Side-chain replacements in a nanobody against a Granulicatella acylphosphatase

The target, a Granulicatella acylphosphatase: MITLRLRVWGLVQGVGFRFYTKRLADQLQINGMVKNKIDASVEIIVQDTPERAYAFVDRVKTSPPSPYAKIRSSTLEIIENEPIYKGFSIYY

The starting nanobody: QVQLQESGGGLVQAGGSLRLSCAASGSIDGIGLVTWYRQAPGKQREWVATMLRDGDTNYASSVEGRFTLSRDNAKNTVYLQMNSLKPEDTAVYYCNLFDDGKFYWGQGTQVTVSS

The predicted pose of the binder on its target:
């Protein structure tokens, strides 16, 4: 089990990105969350086995869930001391 | 059909270096998402490092600063450069490829670090 934080910048807010990310995560049974940030970025937390978590992150980065989104840059880090995520939720 | 082959393992003294290769062949869209695991005798498989399709990399804390991933797209190969090796790095190292919705595993390569 690994917890990843993916943060993306670009045309990522106001384009349905969080909704489509949750839809994809639910289809793939990925645990975590997605949230808009004040700096206009989107934060995604993924919690699963390493291969599944990285596969989800790779999918989001190379084929963004929203057809209107454009990721210009991103950061990816391993985080610790996060709660156990059950399902995938949009946070506000 | 995709085949993965790990290579580059061997016996090395502590403080030494090895470079592992994970080469993919067959019907592949390109060497993209590659993850390295290792398994020591009597222990569970441990995640080591991952390279994403865009070249972004992450490392387990136990190896960060000592291990480095790189990729040669023309050869469909990902390399794991292992420096400052320690006896606790002794394990069979496995690569995993995610391609076209499927996970592929190699057979592993033995790394043995003597004190």
């Amino acid at each position: 089990m690994i917890t990843l934080r993916l943060r993306v910048w670009g045309l990522v807010q106001g384009v349905g990105f969080r909704f489509y990310t949750k839809r994809l995560a639910d289809q793939l049974q990925i645990n975590g969350m997605v949230k808009n940030k004040i700096d206009a970025s989107v934060e995604i937390i993924v919690q699963d086995t390493p291969e599944r978590a990285y596969a989800f992150v790779d999918r989001v980065k190379t084929s963004p869930p929203s057809p209107y989104a454009k990721i210009r840059s991103s950061t990816l880090e391993i985080i610790e001391n996060e709660p156990i995520y059950k399902g995938f939720s949009i946070y506000y | 059909q995709v085949q993965l082959q790990e290579s580059g393992g061997g016996l090395v003294q502590a403080g030494g270096s090895l470079r592992l290769s994970c080469a993919a062949s067959g019907s592949i869209d390109g060497i993209g998402l590659v993850t390295w695991y290792r398994q020591a005798p009597g222990k569970q498989r441990e995640w080591v490092a991952t390279m994403l399709r865009d070249g972004d990399t992450n490392y387990a804390s136990s190896v960060e600063g000592r291990f480095t991933l790189s990729r040669d797209n023309a050869k469909n190969t990902v390399y794991l450069q292992m420096n400052s090796l320690k006896p606790e790095d002794t394990a069979v190292y496995y690569c995993n490829l995610f391609d076209d919705g499927k996970f592929y595993w190699g057979q592993g390569t033995q790394v043995t670090v003597s004190s």

The site comprised a helical stretch of the target, from P50 to T62, and neighbouring strand residues I2 and L76 to I78. Binder L33, W47, T50, L52 and N58 surrounded target Y54, while binder F98 and F103 lay against target A55. Polar contacts tied binder Y37 to target E51, and the CDR2 loop to target D58 and K61. Numbering is sequential along each chain, not by an antibody scheme. Every structure and binding verdict here was computed, not measured.

1. With L52R, predicted affinity rose above that of the starting design. The arginine kept leucine's packing on target Y54 and L76 but left V57 and D58. Elsewhere, binder N96 and W105 reached target E51 and binder F98 reached target R59, while several CDR2 contacts lapsed. This mixed exchange did not clearly explain the gain. The variant became the working design.

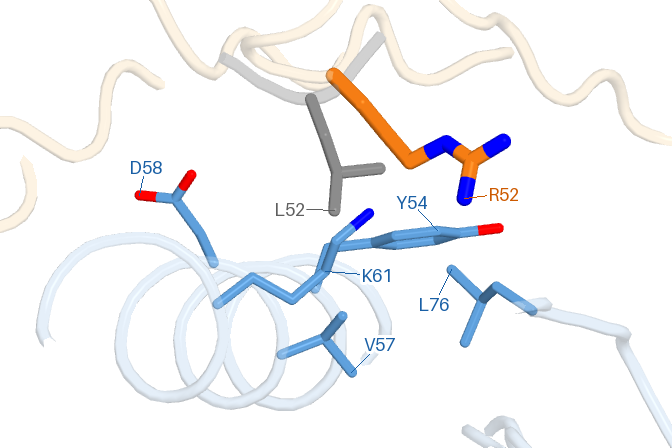
L52R beside target Y54, V57, D58, K61 and L76, with the old side chain gray, the new one orange and target residues blue. Only one of the repeated predictions is pictured each time, with dashes for its possible hydrogen bonds; the description keeps to bonds found in a majority of the models.

2. For R52L+R53S+K102A, the computed call was no difference. Leucine regained target D58, and serine traded arginine's salt bridge to that aspartate for backbone and side-chain hydrogen bonds. Binder position 102 made no lasting contact either way. Gains and losses elsewhere may have cancelled, and the working design stayed.

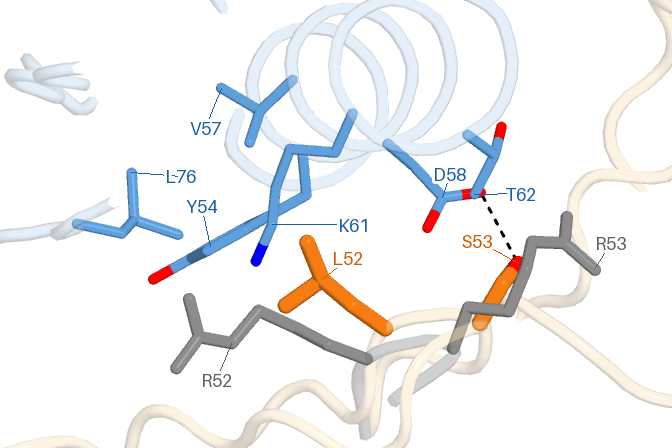
R52L+R53S near target Y54, D58, K61 and L76.

3. For L33Y+N58T+N96S, binding was expected to be far weaker than the working design's. The original side chains had touched target E51, Y54, A55 and D58, but the variant could not be docked reliably, so neither its contacts nor the culprit could be identified.

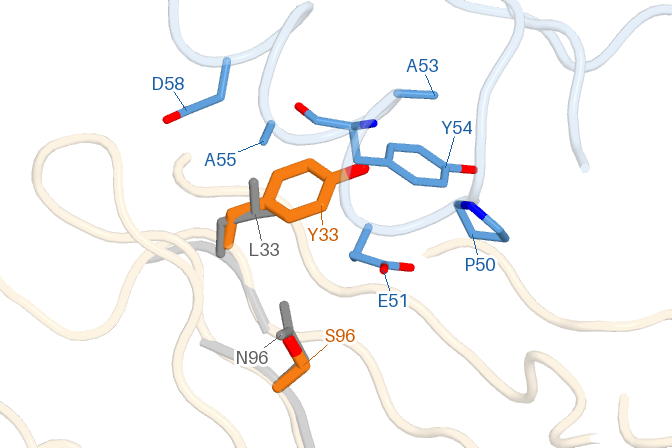
L33Y+N96S laid onto the earlier pose, near target E51, Y54, A55 and D58.

4. R52L+R53S+N58H was a predicted improvement. Leucine kept the packing on target Y54 and L76, and serine hydrogen-bonded to target D58. Histidine preserved asparagine's hydrogen bond to target Y54, added packing on L76 and I78, and bonded to the L76 backbone. Since the other two replacements had merely tied in round 2, albeit with K102A, the ring's reach onto the strand was the likeliest benefit. All three were carried forward.

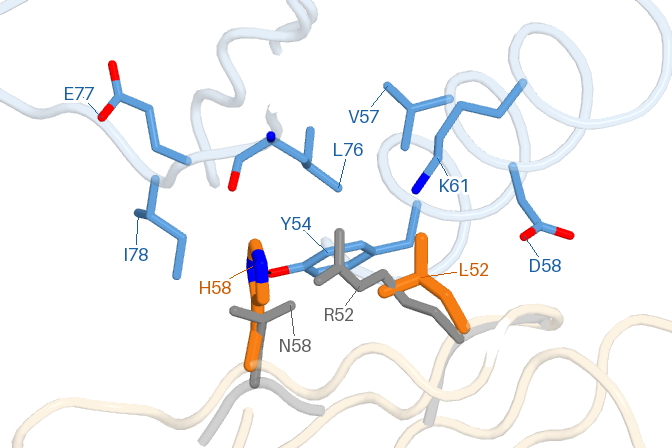
N58H+R52L with target Y54, D58 and L76 to I78.

5. With L33S+L52V, modelled affinity fell sharply. Serine left target Y54 and only grazed A55. Valine held target Y54 and touched D58 but not L76, and binder H58 lost its hydrogen bonds. Shortening both leucines probably left too little nonpolar surface around the target's tyrosine.

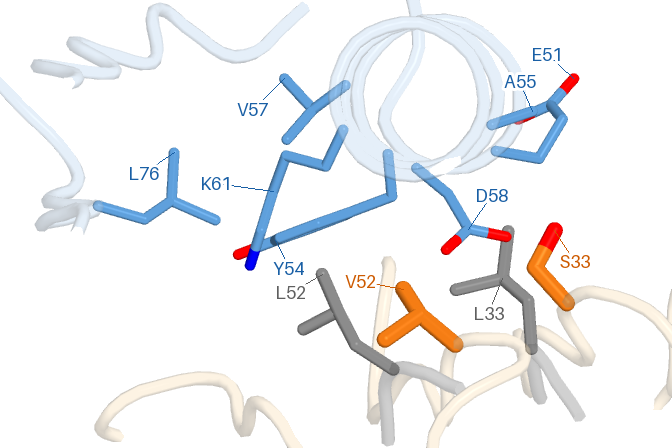
L52V+L33S around target Y54, A55, D58 and L76.

6. The prediction for F98Y+F103L was worse binding. Tyrosine lay on target A55 just as phenylalanine had. Binder F103, however, had covered target E51, R52 and A55, and the smaller leucine found no stable contact. Binder Y37 also came off target P50.

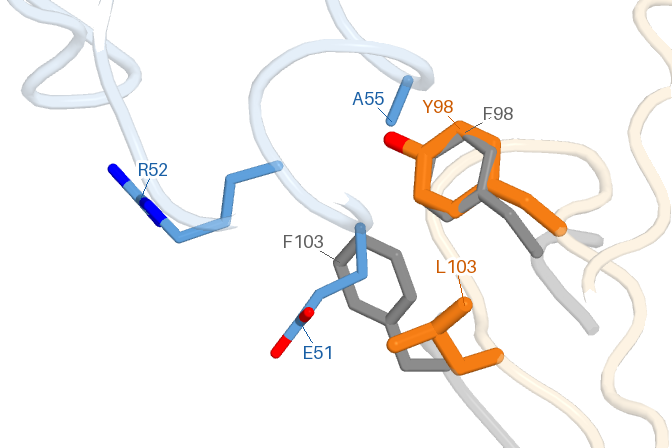
F103L+F98Y facing target E51, R52 and A55.

7. F98Y alone was expected to bind on a par with the working design, and was not kept. Either ring packed on target A55, and the hydroxyl found no partner. This pointed to F103L as the liability in round 6, probably because an aromatic face covers the start of the helix better than a leucine can.

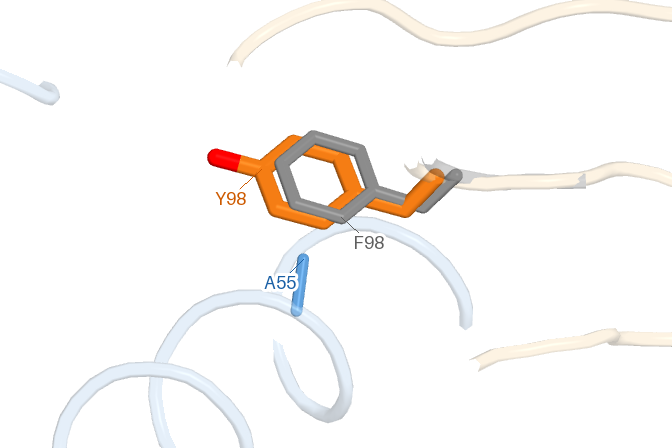
F98Y beside target A55.

8. S53I was a predicted regression. The backbone hydrogen bond to target D58 survived, but the hydroxyl's bond gave way to nonpolar packing, a poor match for a carboxylate. The branched side chain may also have nudged the loop, since binder L52 lost its packing on target L76 and binder H58 its bond to that residue's backbone.

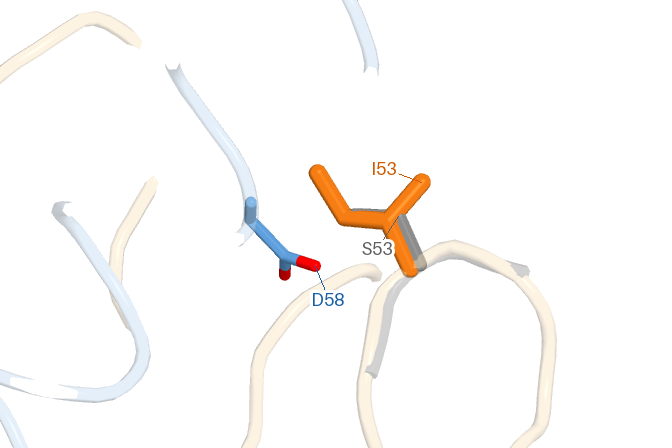
S53I beside target D58.

9. With H58M, computed affinity stayed level. Methionine gave up histidine's hydrogen bonds but lay along target Y54, L76, E77 and I78, and binder D56 formed a salt bridge with target K61. Covering the strand apparently mattered more than those particular bonds. Histidine stayed in the working design.

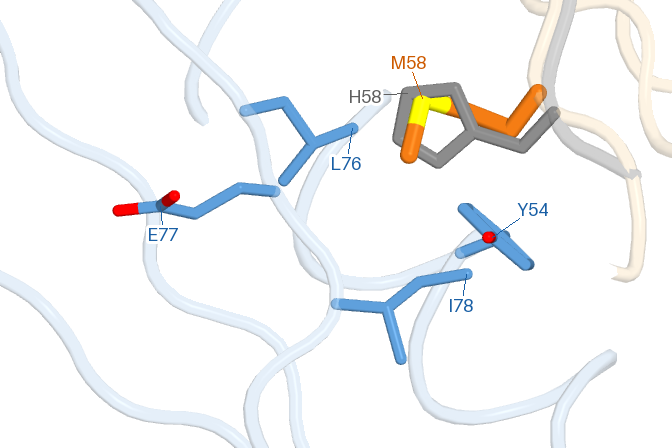
H58M along target Y54, L76, E77 and I78.

10. For T50I+D54E+F98L, the computed call was much worse. Isoleucine still packed on target Y54, but glutamate touched target T62 instead of pairing with K61, and leucine hardly reached target A55. Binder Y37 and S53 each lost a hydrogen bond involving a backbone. The damage was too widespread to assign to one replacement.

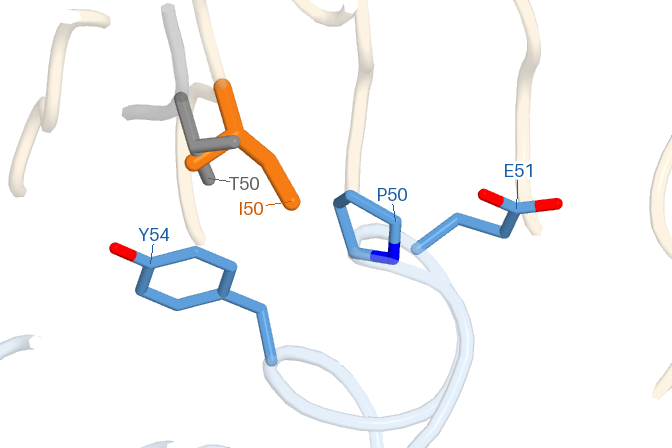
T50I near target P50, E51 and Y54.

11. For L33F+S53K+F103N, far weaker binding was expected. The variant gave up the leucine on target Y54 and A55, the hydroxyl at target D58 and the ring over target E51, and no trustworthy complex emerged. Losing that ring fitted the earlier pattern, but the other replacements could have contributed.

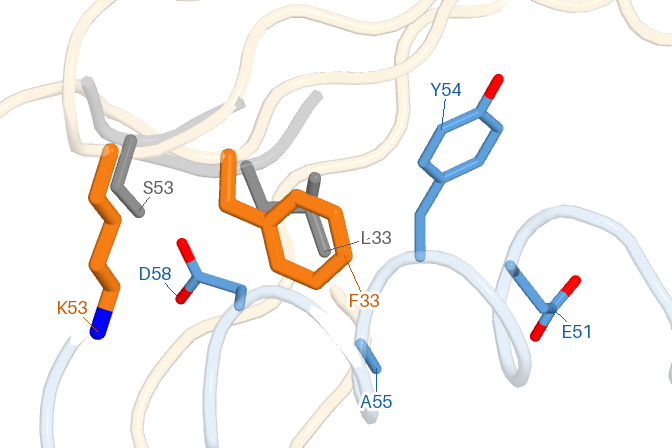
L33F+S53K near target E51, Y54, A55 and D58.

12. L33Y+L52H+H58V came out as a large predicted regression. All three original side chains had packed on target Y54. Bulkier rings in place of the leucines, with a short valine facing the strand, may have spoiled the fit around it, but the binding mode was too uncertain to tell.

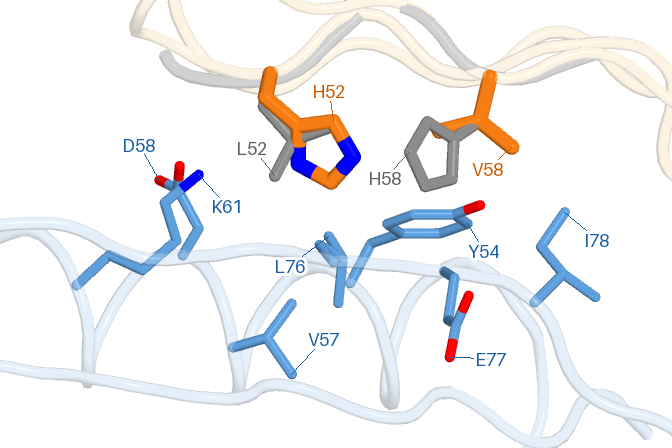
H58V+L52H laid onto the earlier pose, near target Y54, D58, L76 and I78.

13. With S53T+D54E+F103I, predicted affinity dropped steeply. Threonine retained serine's hydrogen bonds to target D58, and this time glutamate kept the salt bridge to target K61. Isoleucine lost the phenylalanine's hold on target E51, R52 and A55, and binder Y37 again left target P50. The echo of round 6 made F103I the main suspect, though binder L52 and H58 also lost contacts.

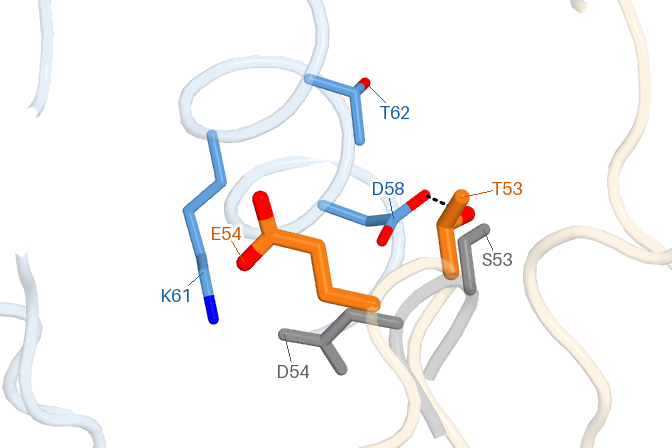
S53T+D54E beside target D58, K61 and T62.

14. For S53G, the modelled call was worse. Glycine kept the backbone hydrogen bond to target D58 and lost only the side-chain one. Together with S53I, this suggested that the aspartate needed a polar side-chain partner, although glycine's flexibility may have added to the cost.

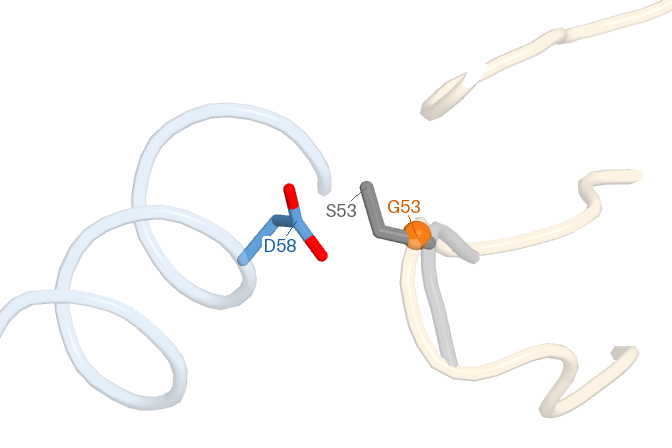
S53G beside target D58.

15. S53R was expected to bind about as well as the working design. A salt bridge to target D58 replaced serine's hydrogen bonds, while binder L52 and H58 lost some of their hold on target L76. Either a hydroxyl or a positive charge seemed to satisfy the aspartate. Serine was retained.

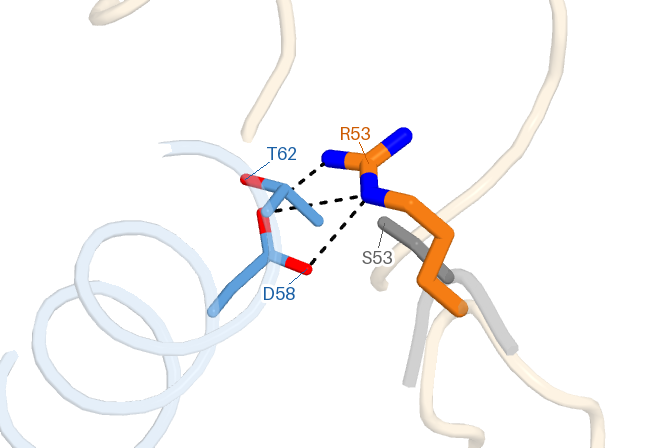
S53R near target D58 and T62.

16. L33E+H58Y+F98Y represented a large step backward in predicted binding, and no dependable docking was found. F98Y had been neutral alone, which cast suspicion on the other two. Glutamate would bring a negative charge to a nonpolar spot near target E51 and D58, and tyrosine might crowd the strand, but neither idea was tested separately.

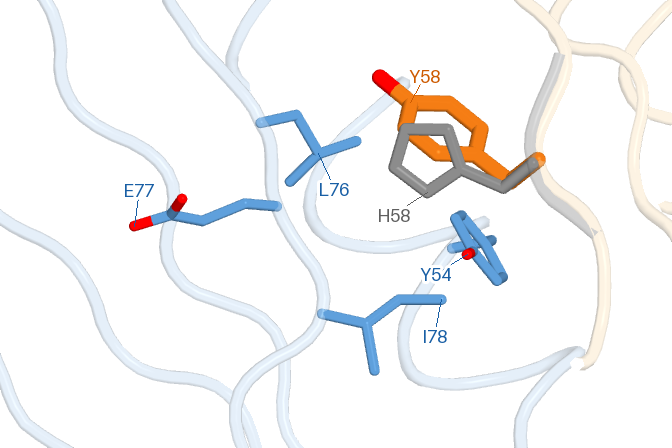
H58Y laid onto the earlier pose, by target Y54, L76, E77 and I78.

17. With Y59W, modelled affinity held steady. Both rings merely brushed target I78, so this binder position appeared too peripheral for a larger side chain to help. The replacement was not kept.

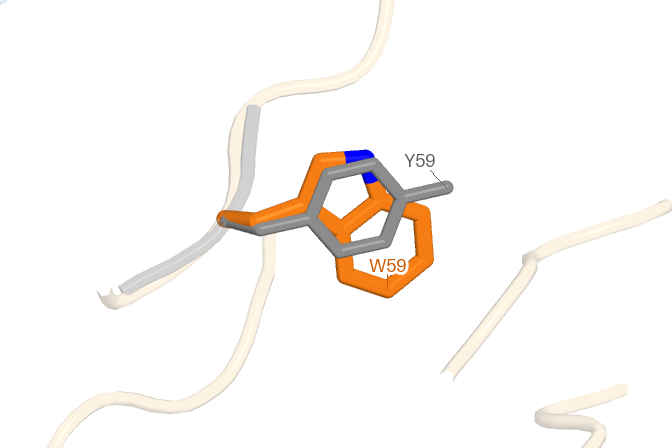
Y59W, with no target residue close enough to be drawn.

18. The computed verdict on T35S+D54G was worse. Serine gave up a marginal touch on target E51, which binder Y37 also stopped packing against. Glycine abolished the salt bridge to target K61, and although binder D56 took over the pairing, this did not make up for the changes. A looser CDR2 turn may have contributed.

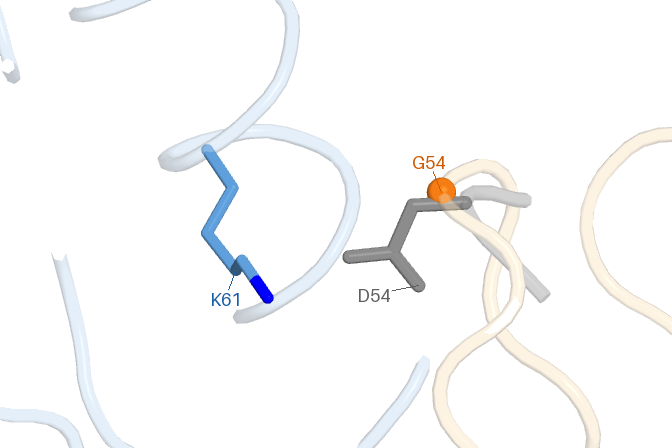
D54G near target K61.

19. For N96L+F103W, stronger binding was expected than for the working design. Leucine, like asparagine, only skimmed target E51. Tryptophan packed on target E51 and A55, left target R52, and hydrogen-bonded to the E51 backbone, a bond that binder Y37 relinquished. The indole, offering both a broad face and a donor, was the more plausible source of the gain, though neither replacement was tried alone. Both were kept.

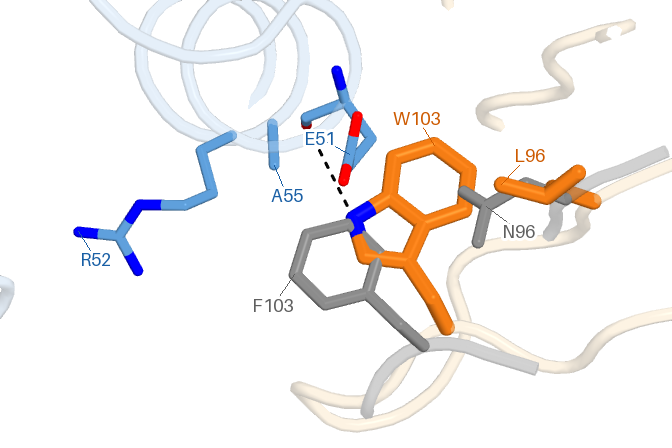
F103W+N96L facing target E51, R52 and A55.

The best design overall carried R53S+N58H+N96L+F103W relative to the start, with binder position 52 back to leucine. It was predicted to bind far better than the starting nanobody, through a confidently modelled interface.

Its sequence: QVQLQESGGGLVQAGGSLRLSCAASGSIDGIGLVTWYRQAPGKQREWVATMLSDGDTHYASSVEGRFTLSRDNAKNTVYLQMNSLKPEDTAVYYCLLFDDGKWYWGQGTQVTVSS

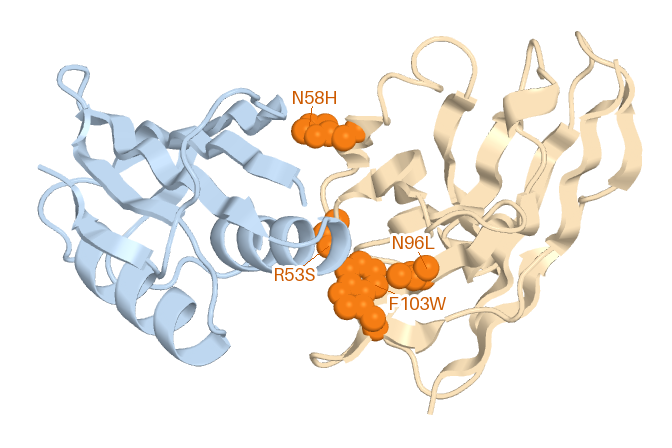
The whole final complex, with the target pale blue, the binder pale orange and side chains that differ from the start as orange spheres.

Taken together, the predictions favored a close-fitting, largely nonpolar surround for target Y54. Binder L33, W47, T50 and L52 supplied it, although position 52 also accepted arginine. At binder position 58, histidine or methionine was long enough to cover the target's L76 to I78 strand. Over target E51 and A55, the models preferred aromatics: phenylalanine or tyrosine at binder 98, and phenylalanine or tryptophan at 103, the latter alongside L96 in the best design. Framework residues Y37 and W47 held the area around target P50 and were never varied.

On the charged side of the site, the predictions favored serine or arginine at binder 53 to meet target D58, and retaining aspartate at 54 opposite target K61. They argued against glycine or isoleucine at 53 and against smaller, nonaromatic side chains at 103. Every variant that replaced binder L33 also had far weaker predicted binding, but always with other replacements present, so keeping that leucine was a prudent reading rather than an established requirement.